# Side-chain replacements in a minibinder against an Anaerococcus acyl carrier protein

The target was an acyl carrier protein from Anaerococcus.

Target sequence: MKVRKPINLSWLVEKWTLIDEDSYLKNMWLNTESLDFIRINKEIQTAEDIEENYIDIDADVENFLLLPTADELDSQRLREAFVASLDRHQRDNFLDNYEGIAPREEFLDIVYEQGLEGQWNSFRDKAAADILLTWALEESIPVNKDMETININKL

Starting binder sequence: QFKLSPRNRIARILDARYIAEAKGLEPPAVDLDDFSAADLEYFKRQLENQGYGEFGEDEFVKALEEKIRELR

Computed backbone of the complex, before any changes:
Amino acid sequence: MKVRKPINLSWLVEKWTLIDEDSYLKNMWLNTESLDFIRINKEIQTAEDIEENYIDIDADVENFLLLPTADELDSQRLREAFVASLDRHQRDNFLDNYEGIAPREEFLDIVYEQGLEGQWNSFRDKAAADILLTWALEESIPVNKDMETININKL
Amino acid sequence: QFKLSPRNRIARILDARYIAEAKGLEPPAVDLDDFSAADLEYFKRQLENQGYGEFGEDEFVKALEEKIRELR
């Protein structure tokens, strides 16, 4: 049985949020031994490029695992949960003409204008950490929980 | 004995299908009996997110839906 050094949860969050794009055509494979990544990106890679990437993945198949896909953290749910966590007067700045939370671009503008960027980034990172910790447990990857997590589905 | 996780297997199947289609080839056969209902629902969501077939228009998506109903 191979004994693996635990991966820091904060490191996983950092790497996963760097690929924070709304593209369902991107997949990221982590080598759990070397901590190297192989990216599959159908928007820019040819079929031949993807085949070559899978040759590399298959050469070390027991160590490569797919990270959670972008859809596993619901962007709208995340913004709603963040706004719900604010006090009342801050919360009102995010509402859009009685229809709910302002659109994403307006949301981020409000975050910046209200000086909430640090709180937002921390909240997002903790939500990502919950997704990644759950994934690591499911995949039997040893993880060092060196940061807080928030399950936005329990809020 | 090493076992691939469902996410890993599904990603490989999707990309093999994508590669086959890009080359004008038939996608590799997939044995849906190897997956739980929950895994097949994840599989279907990934197909839909990647633009495969409208609901009811793609034979593979239809087979997935039928298998999910069978397992419920």
């Amino acid at each position: 049985m191979k004994v693996r050094k635990p991966i820091n949860l904060s490191w996983l969050v950092e790497k996963w949020t760097l690929i924070d794009e709304d593209s369902y055509l991107k997949n990221m494979w982590l080598n759990t031994e070397s901590l190297d990544f192989i990216r599959i990106n159908k928007e820019i890679q040819t079929a031949e490029d993807i085949e070559e990437n899978y040759i590399d993945i298959d050469a070390d198949v027991e160590n490569f695992l797919l990270l959670p896909t972008a859809d596993e953290l619901d962007s709208q749910r995340l913004r709603e949960a963040f706004v719900a966590s604010l006090d009342r007067h801050q919360r009102d700045n995010f509402l859009d003409n009685y229809e709910g939370i302002a659109p994403r671009e307006e949301f981020l503008d409000i975050v910046y204008e209200q000086g909430l960027e640090g709180q937002w980034n921390s909240f997002r990172d903790k939500a990502a950490a919950d997704i990644l910790l759950t994934w690591a447990l499911e995949e039997s990857i040893p993880v060092n929980k060196d940061m807080e997590t928030i399950n936005i589905n329990k809020l | 004995q090493f076992k691939l996780s469902p996410r890993n297997r599904i990603a490989r199947i999707l990309d093999a299908r994508y590669i086959a289609e890009a080359k004008g080839l038939e996608p590799p056969a997939v044995d849906l009996d190897d997956f739980s209902a929950a895994d097949l629902e994840y599989f279907k969501r990934q197909l839909e997110n990647q633009g495969y077939g409208e609901f009811g228009e793609d034979e593979f998506v239809k087979a997935l839906e039928e298998k999910i109903r069978e397992l419920r």

All structures and binding effects described here were computed, and none was measured in an experiment.

## The first helix near target W29 and D58

Mutant R12Y preserved predicted binding. In the binder's first helix, R12 had rested against target W29 and Y54 and formed a salt bridge with target D58. Tyrosine kept these partners, with a hydrogen bond in place of the salt bridge, and binder A11 gained contact with target W29. The exchange appeared roughly even, and the starting design was retained.

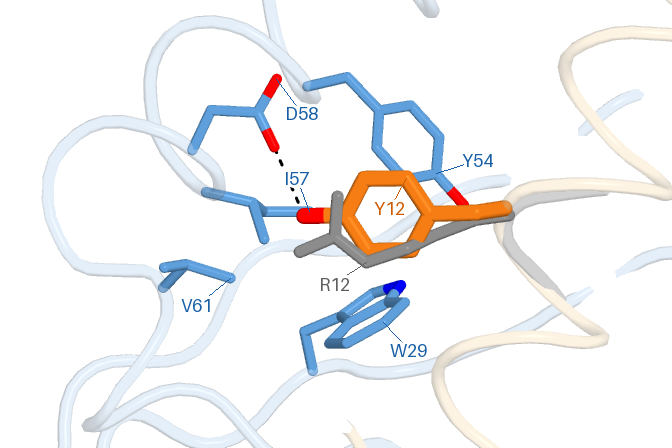
R12Y, with the old side chain in gray, the new one in orange, and target W29, Y54, I57, D58 and V61 in blue. Only one of the repeated predictions is pictured each time, with dashes for its possible hydrogen bonds; a bond that most other predictions lack is treated as absent in the text.

With N8V+N49D, predicted binding suffered severely. Binder N8, in the first helix, had touched target W29 and L65 and hydrogen-bonded to the backbone of target L66, while N49, in the second helix, had lain against target Y24. The mutant could not be placed reliably on the target. A valine side chain cannot hydrogen-bond, and aspartate added negative charge near target D71, so either replacement may have contributed.

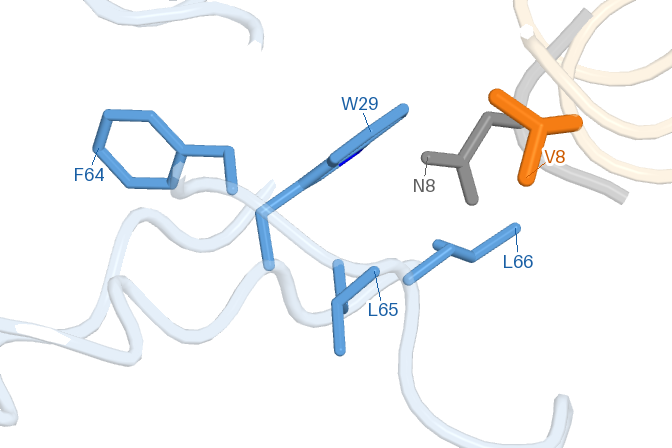
N8V beside target W29, F64, L65 and L66.

When edited by R7E+R12D, the binder was predicted to bind far less strongly. In its first helix, R7 had formed salt bridges with target E72 and E138, and R12 with target D58. No dependable bound arrangement emerged for the mutant, plausibly because the charge reversals turned attraction to this acidic surface into repulsion.

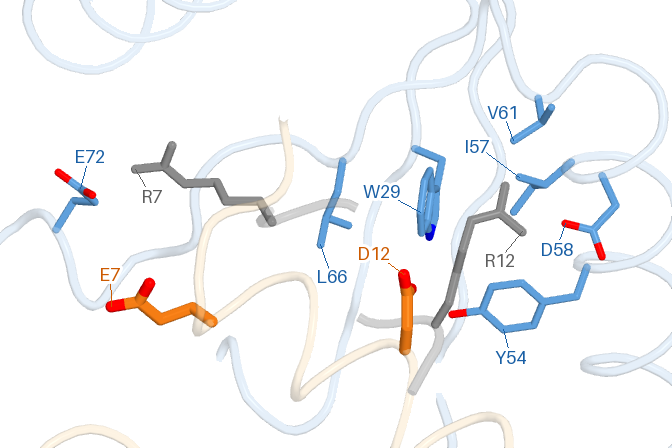
R7E+R12D with target residues including W29, Y54, D58 and E72.

## Around target K42

Y18I+Q50M seemed to hurt binding in the predictions. Binder Y18, in the first helix, had spanned target K42 and I50, whereas the smaller isoleucine reached only K42. In the second helix, methionine lay against target K42 but lacked the hydrogen bond that Q50 had made to it, as well as the contact with target L25. Either loss could have mattered, even though binder D15 gained contact with target I50.

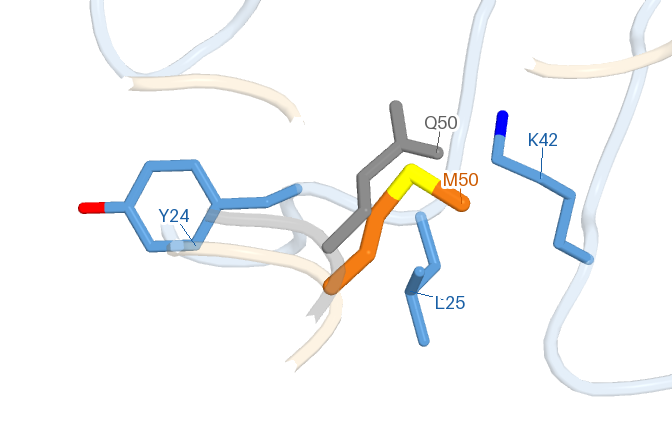
Q50M beside target Y24, L25 and K42.

For R7E+R12G, computed binding deteriorated sharply versus the best design so far, and the mutant's placement was uncertain. Both binder arginines that had paired with target carboxylates were again gone. Glutamate at position 7 probably faced repulsion, while glycine offered no side chain to target W29 and Y54 and may have loosened the helix.

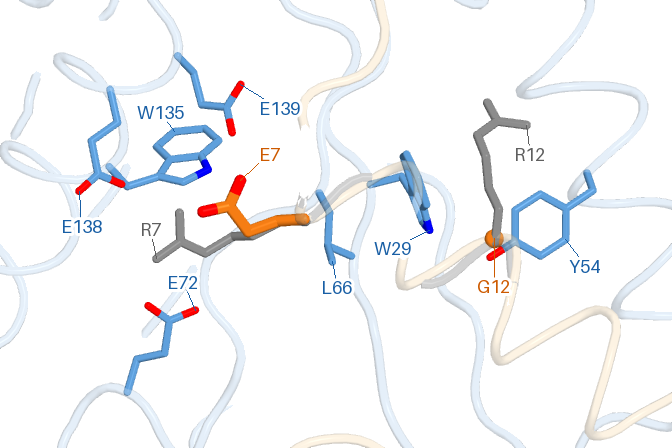
R7E+R12G laid onto the earlier design's pose, with target residues including W29, Y54, E72 and E138.

Mutant Q50F diminished predicted binding. The ring lay against target L25 and K42 but could not reproduce glutamine's hydrogen bond to the lysine. Binder N49 gained a hydrogen bond to target D71, apparently without making up the difference. This suggested that a polar group suited binder position 50 better than a hydrophobic one.

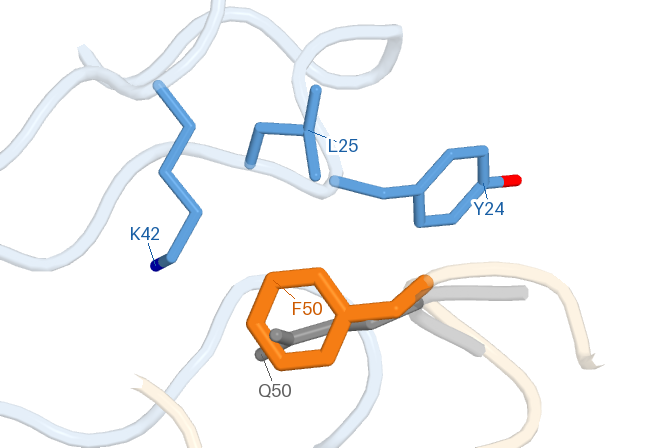
Q50F beside target Y24, L25 and K42.

## Polar contacts along the interface

With K23H, predicted binding was essentially unaffected. The salt bridge from K23, in the binder's first helix, to target E51 became a hydrogen bond, and binder I19 lost contact with target A47. A polar partner for the glutamate seemed sufficient, even without a full charge.

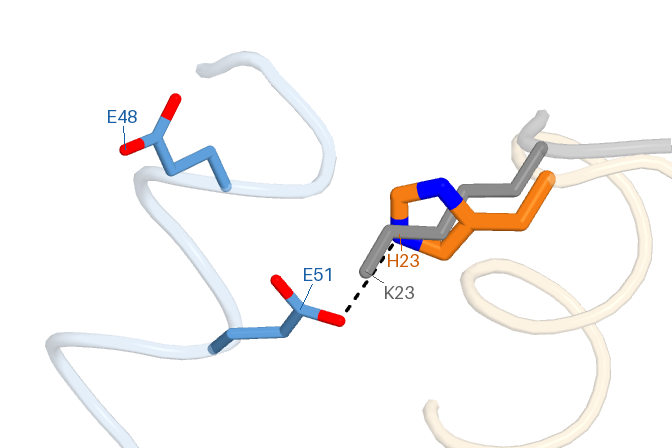
K23H beside target E48 and E51.

When edited by S5A+A22R, the binder was expected to bind about as strongly as before. Alanine gave up the hydrogen bond from binder loop residue S5 to target E139. Position 22, in the first helix, only grazed target A47 as either alanine or arginine. Neither position appeared to contribute much.

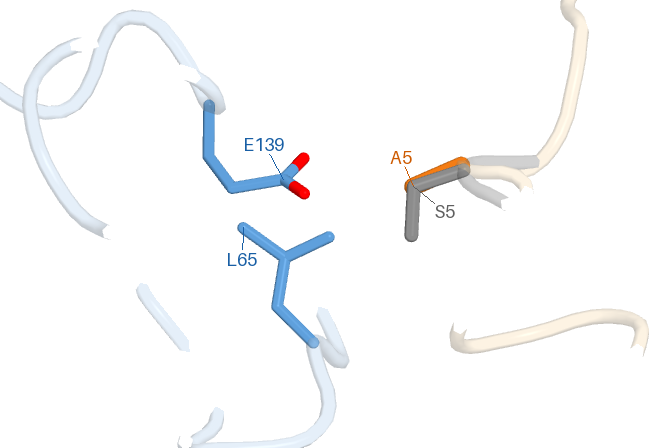
S5A beside target L65 and E139.

D15N+Q46N appeared to hurt modelled binding. Binder D15, in the first helix, had formed a salt bridge with target K42 and a hydrogen bond with target Y54, whereas asparagine merely rested against Y54. Shortening Q46, in the second helix, removed its hydrogen bond to target D71. The binder also shifted, bringing its R7 against target W135 and its A11 against target W29 and L66, while its N8 and R12 lost contacts. The harm could not be assigned to one replacement.

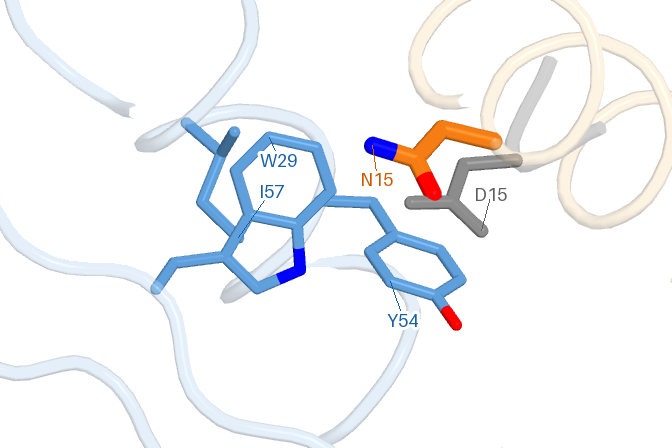
D15N with target W29, Y54 and I57, the old binder laid onto the new pose.

## The aromatic surface around target Y24, W29 and Y54

For R12F+V61A, predicted binding held steady versus the best design so far, still the starting sequence. Phenylalanine lost the salt bridge to target D58 but lay against target W29, Y54, I57 and V61, so broader nonpolar contact may have compensated. The binder's own position 61, in its third helix, made no lasting contact with the target before or after.

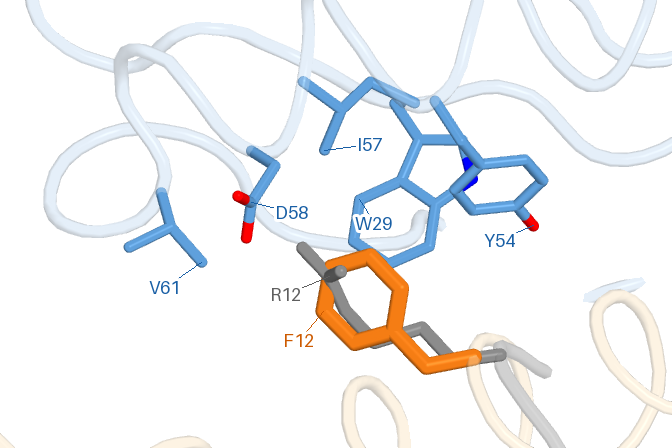
R12F among target W29, Y54, I57, D58 and V61.

Mutant N8Q enhanced predicted binding and became the best design so far. The longer amide stayed against target W29 but gave up target L65 and the hydrogen bond to the backbone of target L66. Binder S5, R7 and R12 also lost their contacts with target E139, E138 and W29, respectively. These losses did not explain the gain, although glutamine generally suits a helix better than asparagine. All later mutants carried Q8.

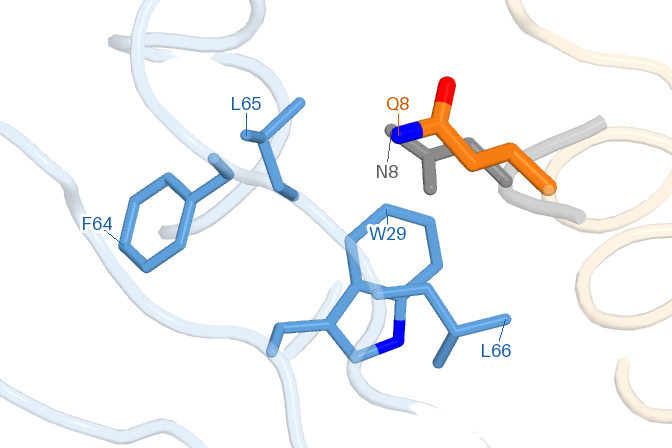
N8Q beside target W29, F64, L65 and L66.

With N49F, computed binding was largely unaffected. Binder N49 only brushed target D71 in this design, whereas phenylalanine lay against target Y24 and D71. The cost of covering a carboxylate may have offset the aromatic contact, and the replacement was not kept.

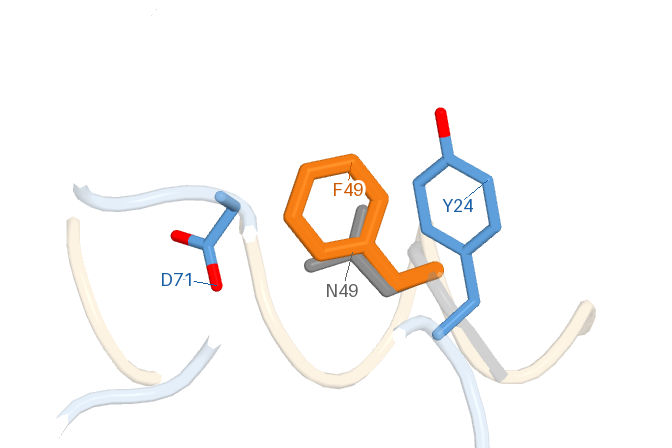
N49F beside target Y24 and D71.

When edited by Y18W, the binder was predicted to bind about as strongly. Tryptophan kept tyrosine's contacts with target K42 and I50 and extended to target T46 and A47. The larger ring was accommodated without evident benefit, so Y18 stayed.

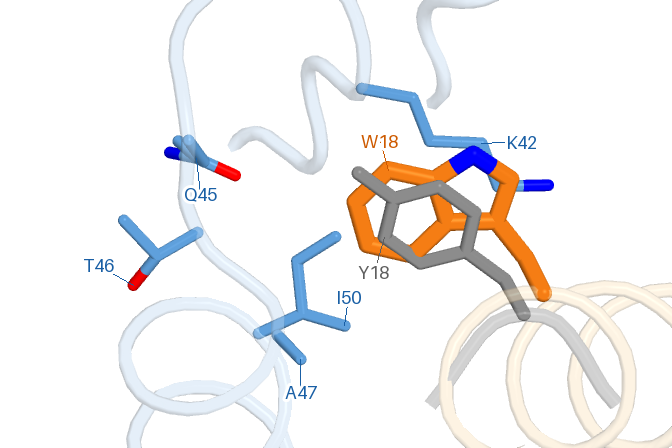
Y18W beside target K42, Q45, T46, A47 and I50.

R12P seemed to hurt predicted binding badly. Proline touched target W29 and Y54 but lost arginine's salt bridge to target D58. Since tyrosine and phenylalanine had lost that bridge without harm, the likelier cause was strain in the binder's first helix, where proline cannot donate a backbone hydrogen bond.

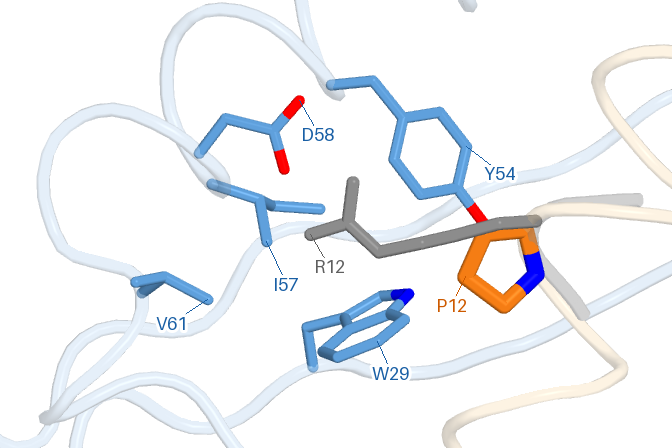
R12P among target W29, Y54, I57, D58 and V61.

For R12Y+L14K, predicted binding improved over the best design so far, and both replacements were carried forward. Binder Y12 kept contact with target Y54, regained target W29 and hydrogen-bonded to target D58. Also in the first helix, L14 had scarcely reached target K42, whereas K14 hydrogen-bonded to target N27. The backbone of binder A11 gained a hydrogen bond to target Y54, although binder D15 and Q50 lost their polar links to target K42. R12Y alone had been neutral, which hinted at a role for K14, but that comparison predated N8Q and left the credit unresolved.

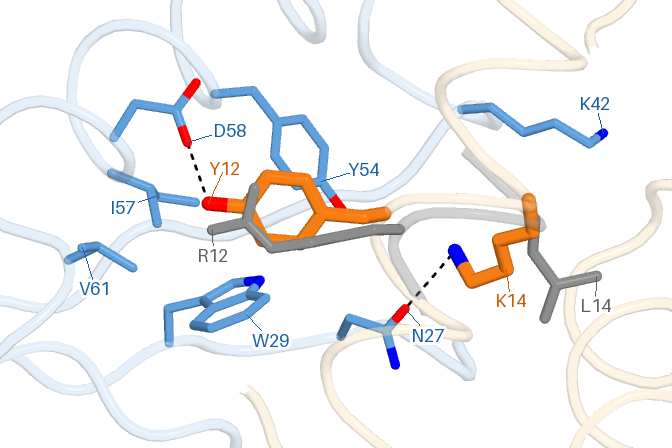
R12Y+L14K with target residues including N27, W29, K42, Y54 and D58.

## The second helix and the N-terminal loop

Mutant Q50E preserved predicted binding. Binder Q50 had lain against target L25 and K26; glutamate kept L25 and formed a salt bridge with target K42, as did binder D15. However, binder K14 now sat near that like-charged lysine, and both it and binder Q46 lost hydrogen bonds to target N27. Gains and losses seemed to cancel, and Q50 was retained.

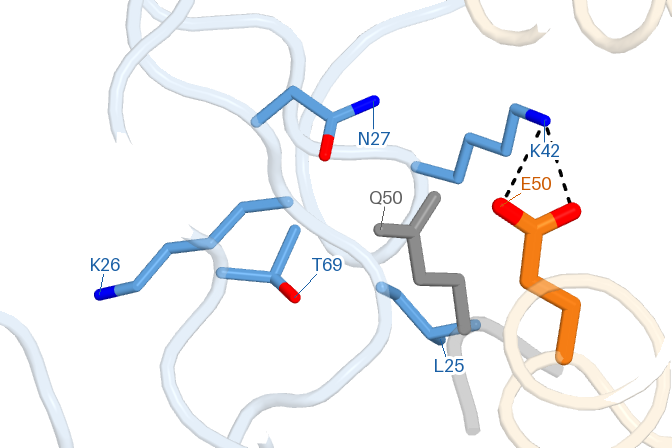
Q50E beside target L25, K26, N27, K42 and T69.

With Y42M, predicted binding suffered. Binder Y42, in the second helix, had only skimmed target L66 and E72, and methionine made no persistent contact. Elsewhere, binder A11 and K14 lost their hydrogen bonds to the target, while Q8 and D15 gained polar contacts. The direct contacts explained little, but the ring may have helped position the binder's helices.

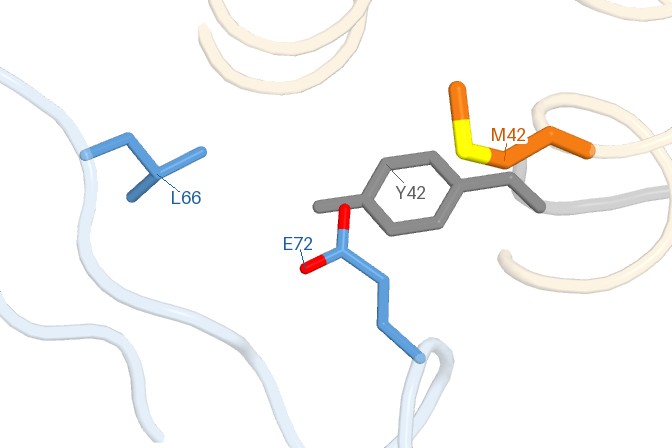
Y42M beside target L66 and E72.

When edited by K23R+N49F, the binder was expected to bind less strongly. Arginine maintained the salt bridge to target E51. Binder N49 had by now acquired a hydrogen bond to target D71, which phenylalanine traded for contact with target Y24, and binder Y52 lost contact with target K42. Losing that hydrogen bond might explain the contrast with the earlier, neutral N49F, although an effect of K23R could not be excluded.

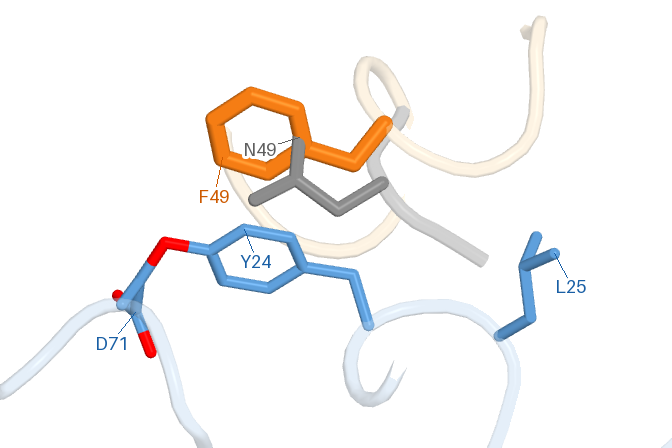
N49F beside target Y24, L25 and D71.

F2V appeared to hurt computed binding. In the binder's N-terminal loop, F2 had rested against target E62, and valine touched both target V61 and E62. The contacts did not account for the decline, though the smaller side chain may have buried less surface.

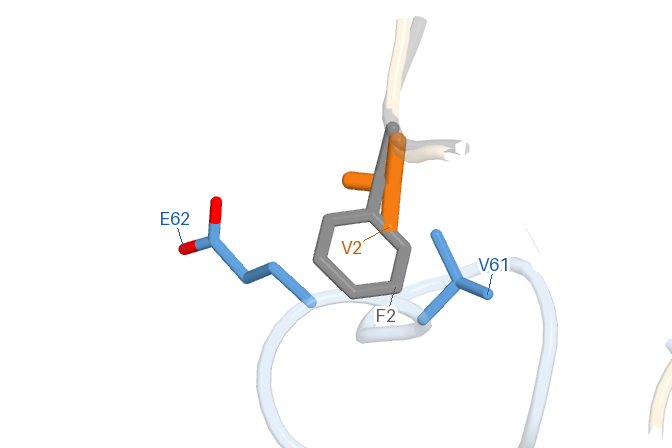
F2V beside target V61 and E62.

## The interface as a whole

The best design overall was N8Q+R12Y+L14K, which was predicted to bind far better than the starting design and had a confidently modelled interface.

Final binder sequence: QFKLSPRQRIAYIKDARYIAEAKGLEPPAVDLDDFSAADLEYFKRQLENQGYGEFGEDEFVKALEEKIRELR

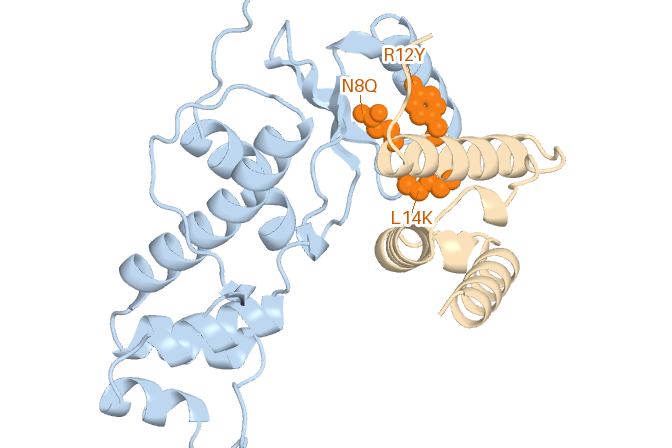
The final complex, with the target in pale blue, the binder in pale orange and the side chains of N8Q+R12Y+L14K as orange spheres.

The predictions favored a first helix that covered target W29, I50 and Y54, with polar groups reaching the residues around them. On the binder, this meant glutamine at position 8 and tyrosine at 12 together with lysine at 14. Position 12 also tolerated arginine or phenylalanine, and position 18 took either tyrosine or tryptophan against target K42 and I50. Binder D15 hydrogen-bonded to target Y54, and I19 lay against target I50 and E51. Binder R7, K23 and R45 paired with target E72, E51 and D71, respectively, although histidine sufficed at 23. In the second helix, the favored design kept hydrogen-bonding amides at 46 and 49 and a polar residue at 50, either glutamine or glutamate.

The predictions most strongly disfavored proline at binder position 12, an acidic residue at 7 combined with aspartate or glycine at 12, and N8V+N49D. They also disfavored phenylalanine at 50, the smaller nonaromatic residues tried at 2 and 42, and the pairs Y18I+Q50M, D15N+Q46N and K23R+N49F. Extra contact alone did not reliably help: the modelled target appeared to want an intact helix, large side chains against its aromatic patch, and basic or hydrogen-bonding partners for its acidic residues.